The target is a peptidoglycan-binding domain-containing protein from Actinomycetes.

Target sequence: MAVSVAMLGSGLLGVATATPASAATPTCDWVGSYAGAWVPMHRGTSTVNCNMVQGTNSPAVQKLQYSMNLCYGENLSLDGDFGPATKAALIRTQRKAGTPADGQYGPNTRTAMYHQAINGGCTRVP

Starting nanobody, numbered sequentially rather than by an antibody scheme: EVQLQASGGGFVQPGGSLRLSCAASGYTDSLQAMGWFRQAPGKEREFVSAITTRGGVTTYYADSVKGRFTISRDNSKNTVYLQMNSLRAEDTATYYCAPNFLTEGVRREKSYFYWGQGTQVTVSS

Computed backbone of the complex, before any changes:
């Protein structure tokens, strides 16, 4: 809904609000190299600024599961299914990483948690 | 995106040989392994072979094909090959290749998310 007619002094409809539907953060559905780590990524735009939530299935979720197993001692199945077990593990990971523990992976969680380093071990990424 | 193209199938008599190819293109830098699976009509897709695509070479085979099939890679072409020797009627199937982003769980179908169209192998006298 665009309200480009947001008139001067108009009431409820008086603001020219851009409805940038394209501003939504995309779903991570792929894996890429980023800042020395293997990181969940949105393949269509090659961005690490993407989200994963319960109910998704992808290589990106699989990589998140692997990083939590490797870096946080979790014991998840590496099946790429973001189910209740993956969400619970992410909440624990978020608490350890010092970011809001809402069980949703996004850019704030990306920068807070350790990921599988390309050359072994675990590293944080920007 | 990764795109996969399997080729090299055909008709062959028992005891014969075929060489399948799986060429990967697109965004391939995060692939860790490539797997071959096969599916005969009315059956579940089953693991055949896999090979790592980064670092040192590690190969995996289903028991039913060990000693008869050899998997190899040419990373300069982003291509994996499956040399199938001593073919039997039970090897008749559509053969699929798929990328894996881990080197763990390479035998499990659920560890693969994207499949090419496959290539038909028919072994009959």
């Amino acid at each position: 809904m665009a309200v480009s007619v947001a008139m001067l002094g108009s009431g409820l409809l008086g603001v020219a609000t851009a409805t940038p539907a394209s501003a939504a953060t995309p779903t991570c559905d792929w894996v890429g190299s980023y800042a020395g780590a293997w990181v969940p990524m949105h393949r269509g735009t090659s961005t690490v600024n993407c989200n994963m939530v319960q109910g998704t299935n992808s290589p990106a979720v699989q990589k998140l599961q692997y990083s939590m197993n490797l870096c946080y001692g979790e014991n998840l199945s590496l099946d790429g299914d973001f189910g209740p077990a993956t969400k619970a593990a992410l909440i624990r990971t978020q608490r350890k990483a010092g970011t809001p523990a809402d069980g949703q992976y996004g850019p704030n969680t990306r920068t807070a948690m350790y990921h599988q380093a390309i050359n072994g071990g675990c590293t944080r990424v920007p | 995106e990764v795109q996969l193209q399997a080729s090299g199938g055909g008709f062959v008599q028992p005891g014969g040989s075929l060489r399948l190819s799986c060429a990967a293109s697109g965004y391939t830098d995060s692939l860790q392994a490539m797997g071959w699976f096969r599916q005969a009509p009315g059956k579940e897709r089953e693991f055949v072979s896999a090979i790592t695509t980064r670092g040192g070479v590690t190969t995996y085979y289903a028991d039913s094909v060990k000693g008869r099939f050899t998997i190899s890679r040419d990373n300069s072409k982003n291509t994996v090959y499956l040399q199938m020797n001593s073919l039997r009627a039970e090897d008749t199937a559509t053969y699929y290749c798929a990328p894996n982003f881990l080197t763990e769980g390479v035998r499990r179908e659920k560890s693969y998310f994207y499949w090419g169209q496959g290539t038909q192998v028919t072994v009959s006298s």

All structures and binding changes described here were computed by a model, and none was measured.

## Design 1: position 105

The first mutation was G to R at position 105, in the binder's CDR3, where the glycine had no consistent contact with the target. The predicted effect on affinity was beneficial, and this design became the parent. The arginine only grazed target S77 and L78, so direct contact explains little, though replacing a flexible glycine may have steadied the loop.

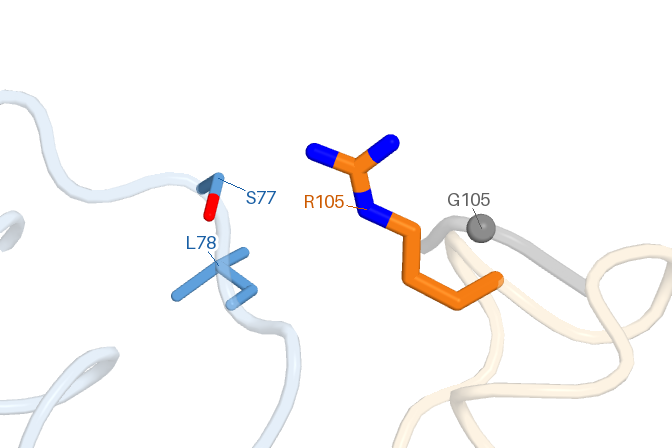
G to R at position 105, with the old residue in gray, the new one in orange and target S77 and L78 in blue. Only one of the repeated predictions is pictured each time, with dashes for its possible hydrogen bonds; only those that persist from model to model count as bonds in the text.

## Design 2: positions 101 and 104

F to W at position 101 was paired with E to L at position 104, both in CDR3. The phenylalanine had rested against target W30, V31 and P59, and the glutamate had hydrogen-bonded to target Y66. Computed binding was much weaker, so the parent stayed. The variant could not be placed reliably on the target. The larger ring may have crowded its site, and a leucine side chain cannot hydrogen-bond, but the two effects were not separated.

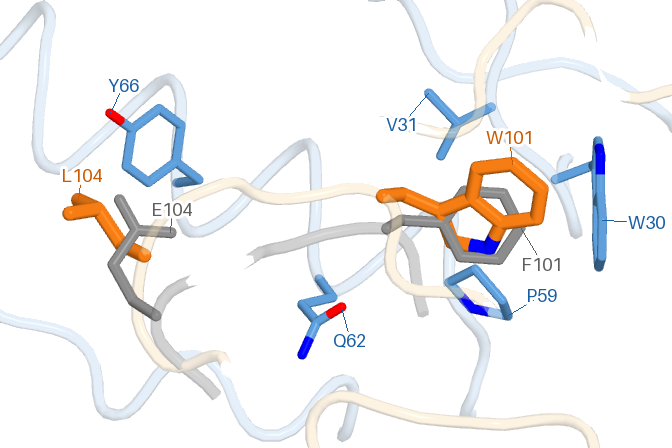
F to W at position 101 and E to L at position 104, with target W30, V31, P59 and Y66.

## Design 3: positions 32 and 34

In CDR1, Q to E at position 32 came with M to V at position 34. The glutamine had brushed target W38, while the methionine had no regular partner on the target. The mutations were predicted to boost affinity, and both were kept. Binder E32 formed a salt bridge with target K63, and binder P99 settled against target W30, while the valine made no steady contact. The charge pair is a plausible contributor, although position 34 could have acted indirectly.

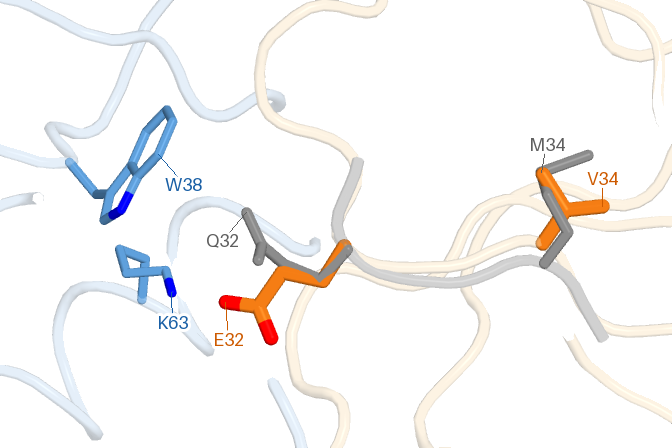
Q to E at position 32 and M to V at position 34, with target W38 and K63.

## Design 4: positions 27, 102 and 114

This design combined Y to H at position 27, L to F at position 102 and Y to S at position 114. In CDR1, binder Y27 had touched target G32 and M41 and hydrogen-bonded with W30 and S33. In CDR3, L102 had sat against target Q62, Y66 and L78, while Y114 had covered target W30, R43 and P59 and bonded to the D29 backbone.

Together, these were a major setback for predicted binding and were dropped. No dependable pose emerged. Shrinking two well-connected tyrosines could have cost packing, and the phenylalanine may have been too bulky.

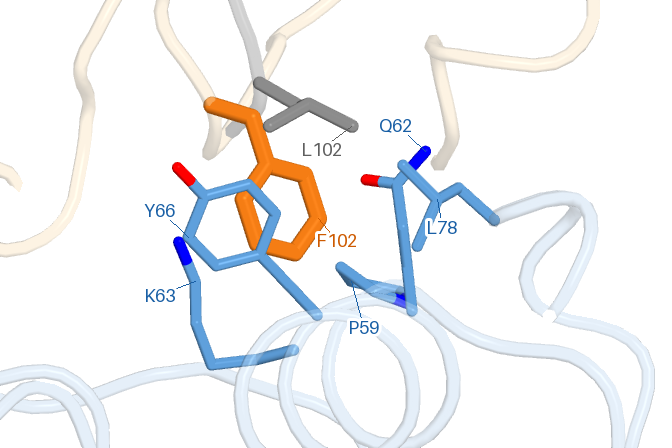
L to F at position 102, overlaid on the parent's pose, with target Q62, Y66 and L78.

## Design 5: positions 27, 31 and 102

Y to H at position 27 appeared again, now with L to I at position 31 and L to Y at position 102. Binder L31, in CDR1, had leaned on target W30, and the other two had the contacts just described. Predicted binding went down sharply, leaving the parent in place. The model again found no convincing complex. This design and the previous one shared H27 and an aromatic residue at 102, making both features suspects without isolating either.

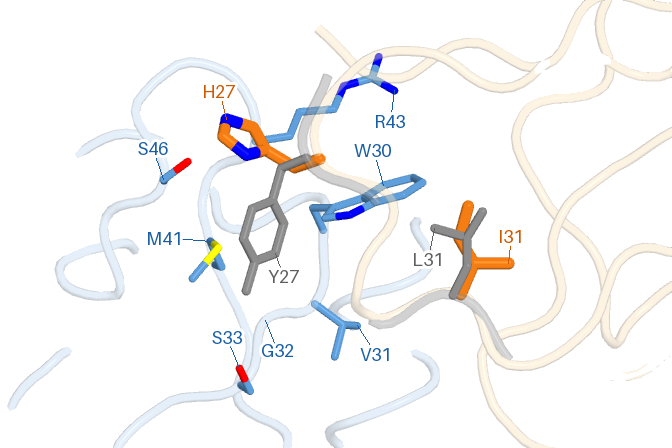
Y to H at position 27 and L to I at position 31, with target W30, G32, S33 and M41.

## Design 6: positions 29, 31 and 34

CDR1 received D to S at position 29, L to I at position 31 and V to I at position 34. The aspartate had skimmed target W38, the leucine had contacted target W30, and the valine had no steady contact. The expected effect on affinity was favorable, and this became the parent.

Each new residue behaved much like its predecessor, so the contacts do not explain the gain. The salt bridge from binder E32 to target K63 disappeared, suggesting that it was dispensable.

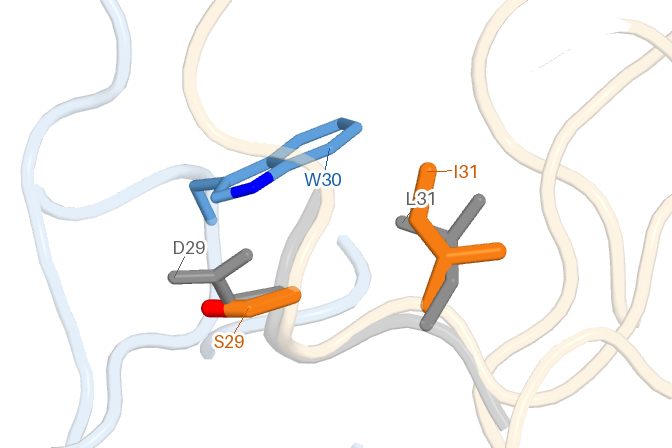
L to I at position 31 and D to S at position 29, with target W30.

## Design 7: positions 31 and 103

I to L at position 31 was combined with T to S at position 103 in CDR3. Only the isoleucine had a stable target contact, with W30. The calculation gave far weaker binding, and neither mutation was kept. The leucine no longer held against target W30, and binder Y27 lost its packing on target G32 and its hydrogen bonds with W30 and S33. Isoleucine may help position CDR1 in this background, but leucine had reached W30 in earlier parents, and the serine could share responsibility.

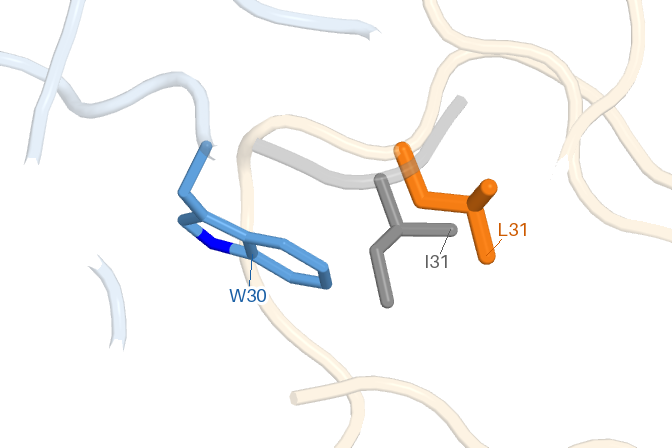
I to L at position 31, with target W30.

## Design 8: positions 101, 113 and 114

Three CDR3 aromatics changed: F to L at position 101, F to V at position 113 and Y to W at position 114. Binder F113 had spread across target N57, S58, P59, Q62, D79 and G80, while the other two both contacted target W30 and P59. The mutations were predicted to leave affinity about the same, and the parent was retained.

The leucine and tryptophan preserved their predecessors' packing partners, while the valine reached only target P59, Q62 and D79. The bond to target D29 was lost, but new ones linked the binder's L101 backbone to target K63 and binder S30 to target W30. Gains and losses may have cancelled.

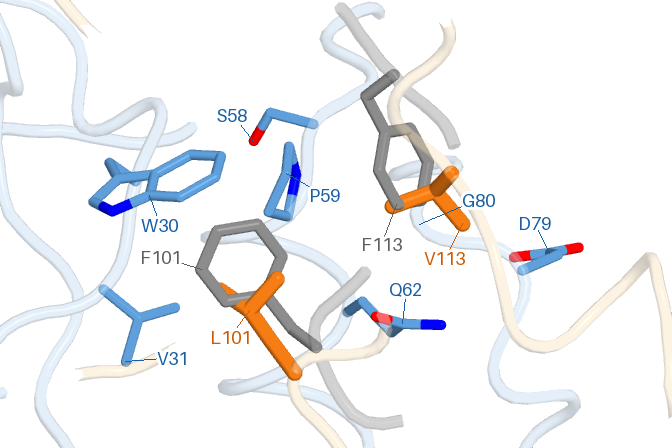
F to V at position 113 and F to L at position 101, with target W30, V31, P59, Q62 and D79.

## Design 9: position 105

R to G at position 105 removed an arginine that lightly touched target Q62 and L78. In this binder, the reversion was a large setback for modelled binding and was discarded. The glycine made no steady contact, binder S111 lost its hydrogen bond to target Q62, and binder F113 lost contact with target N57 and D79. These losses suggest that the arginine supported the wider arrangement of CDR3.

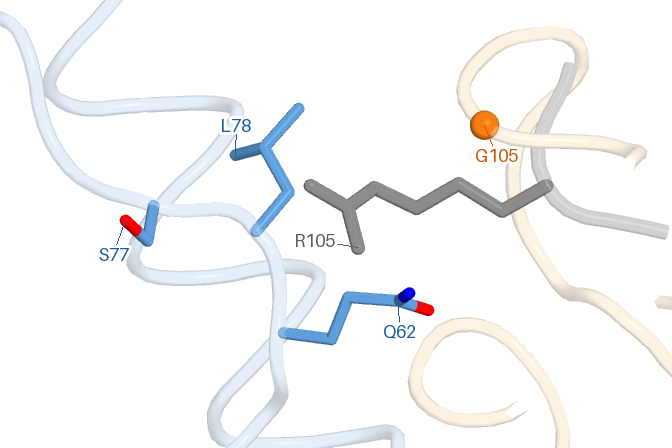
R to G at position 105, with target Q62, S77 and L78.

## Design 10: positions 30, 111 and 113

Here the mutations were S to H at position 30, S to T at position 111 and F to L at position 113. Binder S30, in CDR1, had bonded to the target's V31 backbone and touched V31 and W38. Binder S111 had bonded to target Q62, and F113 had covered the patch around target P59. Expected binding fell steeply, so the parent stood. Without a trustworthy pose the cause is uncertain, though enlarging either serine could have disturbed a closely fitted hydrogen bond.

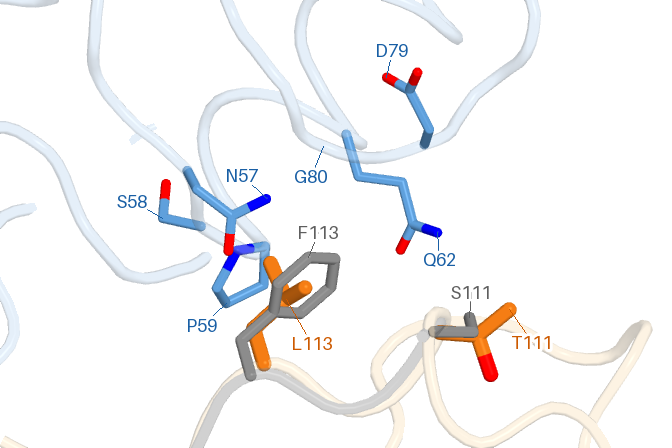
F to L at position 113 and S to T at position 111, overlaid on the parent's pose, with target N57, P59, Q62 and D79.

## Design 11: position 102

L to W at position 102 replaced the leucine nestled against target Q62, Y66 and L78. The predicted effect on affinity was strongly detrimental, and the leucine stayed. No reliable binding geometry was found. This single mutation suggests that the site has little room for a large ring, consistent with the designs carrying phenylalanine or tyrosine there.

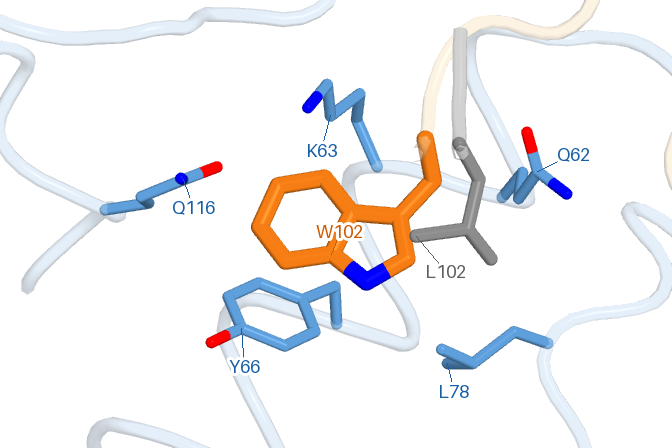
L to W at position 102, with target Q62, K63, Y66 and L78.

## Design 12: position 101

F to I at position 101 exchanged the ring lying on target W30, V31 and P59 for a branched aliphatic side chain. Binding was computed to be tighter, and this became the parent.

The isoleucine kept those partners and added target K63. Binder R105 gained a hydrogen bond to the target's L78 backbone, binder S30 gained one to target W30, and binder E1 met target R43, although binder F113 released target D79 and G80. A compact hydrophobic residue may let the surrounding interface seat better. That would fit the earlier results with leucine and tryptophan, though both came with other mutations.

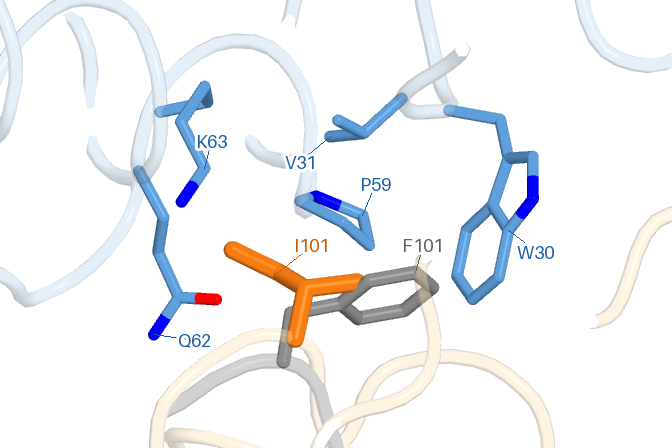
F to I at position 101, with target W30, V31, P59 and K63.

## Design 13: position 102

L to P at position 102 again altered the residue facing target Q62, Y66 and L78. The mutation severely compromised predicted affinity and was not kept. Proline made only glancing contact with target Y66, and the hydrogen bonds from binder R105 and S111 to the target vanished. It was probably too short to fill the site and may also have distorted the loop.

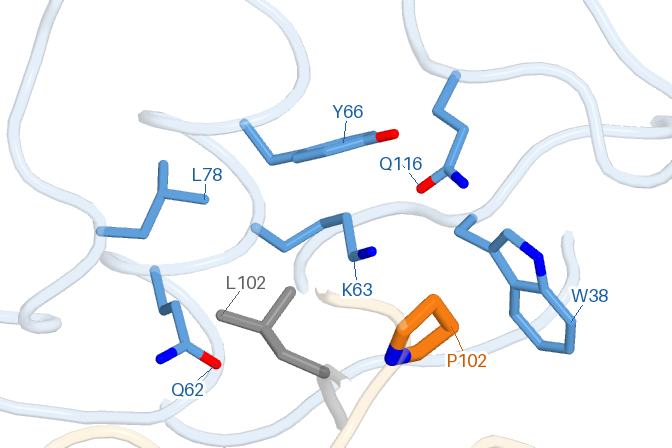
L to P at position 102, with target Q62, Y66 and L78.

## Design 14: positions 105 and 113

R to L at position 105 accompanied F to P at position 113. The arginine had touched target L78 and bonded to its backbone, and the phenylalanine had covered target N57, S58, P59 and Q62. Introduced together, they were a serious setback for predicted binding and were dropped. The pose was unresolved, but leucine lacks arginine's side-chain donors, and proline removes a broad ring while restricting the backbone, so either could have contributed.

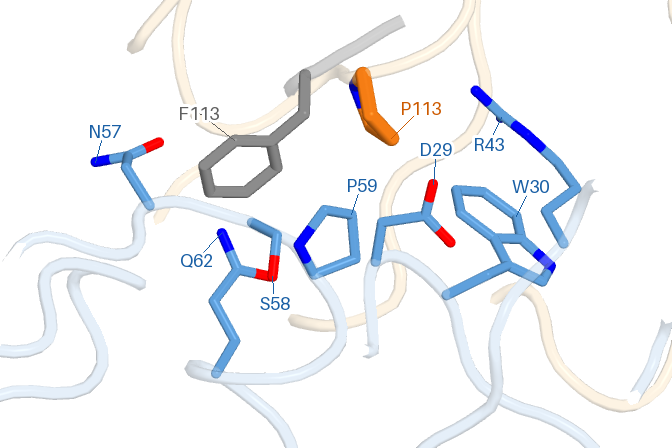
F to P at position 113, with target N57, S58, P59 and Q62.

## Design 15: positions 29 and 113

S to F at position 29 was tried with F to T at position 113. The serine had just reached target W38, while the phenylalanine had lain over target N57, S58, P59 and Q62. Modelled binding dropped a long way, and the parent was unchanged. There was no credible pose to inspect. Added bulk in CDR1 or polarity at 113 may have mattered, since the similarly sized but nonpolar valine was tolerated at 113 in design 8.

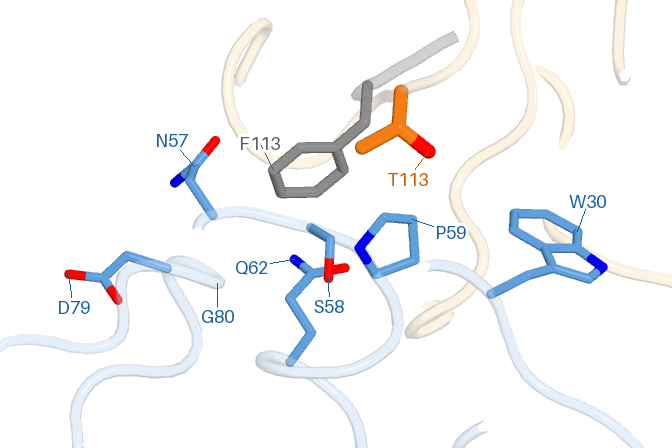
F to T at position 113, overlaid on the parent's pose, with target N57, S58, P59 and Q62.

## Design 16: position 30

S to M at position 30 replaced a serine that hydrogen-bonded to target W30 and the V31 backbone and touched V31 and W38. The computed effect on affinity was highly unfavorable, so serine was retained. Methionine contacted all three residues but made neither bond. Binder Y27 also lost its packing against target W30, as did binder I101 against target V31. Extra hydrophobic bulk apparently could not replace a small, well-placed hydroxyl.

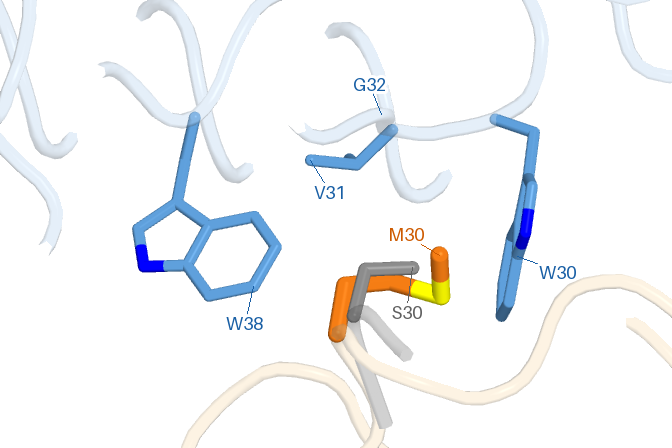
S to M at position 30, with target W30, V31, G32 and W38.

## Design 17: position 114

Y to K at position 114 changed the tyrosine that lay against target W30, R43 and P59 and bonded to the D29 backbone. Computed binding was far weaker, and the mutation was rejected. The model could not settle on a pose. Lysine probably lacked the flat surface that tyrosine and tryptophan offered, and its charge may have been repelled by target R43.

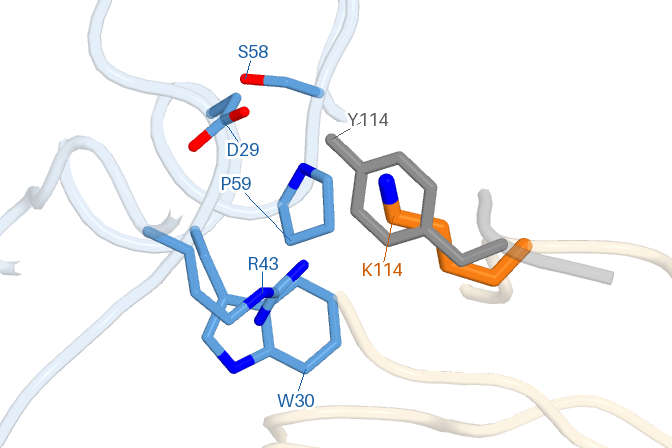
Y to K at position 114, with target D29, W30, R43 and P59.

## Design 18: position 31

I to R at position 31 put a charged residue where isoleucine had rested on target W30. The mutation was predicted to compromise affinity badly, and the parent remained. No well-defined complex resulted. A long, charged side chain likely suited this compact hydrophobic contact poorly.

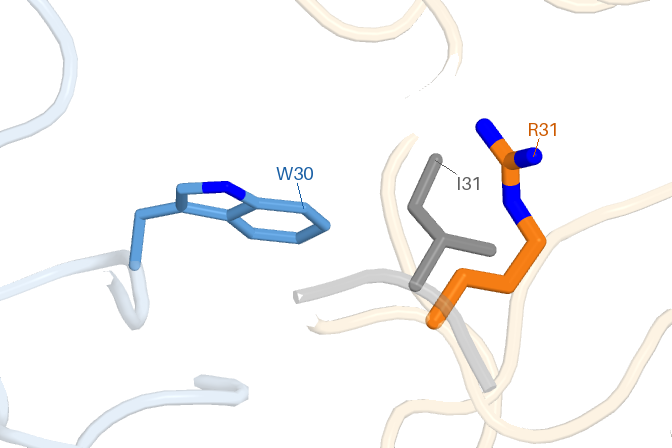
I to R at position 31, with target W30.

## The resulting binder

The best overall was design 12, predicted to bind far better than the starting nanobody. It carried D to S at position 29, L to I at 31, Q to E at 32, M to I at 34, F to I at 101 and G to R at 105.

Final sequence: EVQLQASGGGFVQPGGSLRLSCAASGYTSSIEAIGWFRQAPGKEREFVSAITTRGGVTTYYADSVKGRFTISRDNSKNTVYLQMNSLRAEDTATYYCAPNILTERVRREKSYFYWGQGTQVTVSS

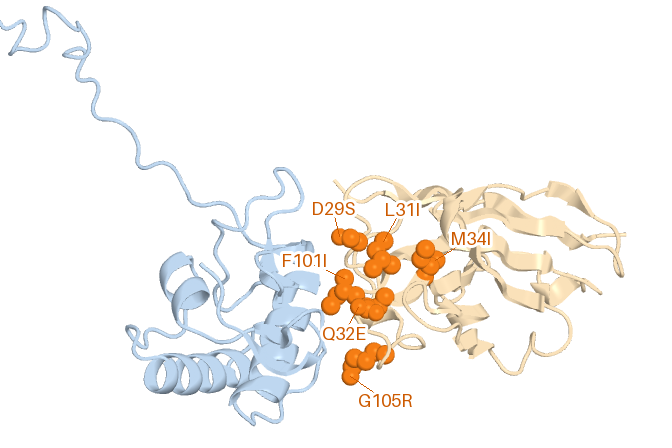
The whole final complex, with the target in pale blue, the binder in pale orange and side chains that differ from the start as orange spheres.

The predictions favor a binder that surrounds target W30 and P59 with well-fitted hydrophobic side chains. On the binder, that means isoleucine at 101, probably isoleucine at 31, and an aromatic at 114. Binder Y27 and F113 also carry broad contacts, though neither was mutated alone. Toward target Q62, Y66 and L78, the model prefers leucine at 102 and arginine at 105. Small polar residues supply hydrogen bonds, with firmer evidence for serine at 30 than at 111.

The predictions argue against large rings or proline at binder position 102, bulk at 30, positive charge at 31 or 114, and glycine at 105. Tryptophan at 101, histidine at 27 and proline or threonine at 113 also deserve caution, although they were tested only alongside other mutations.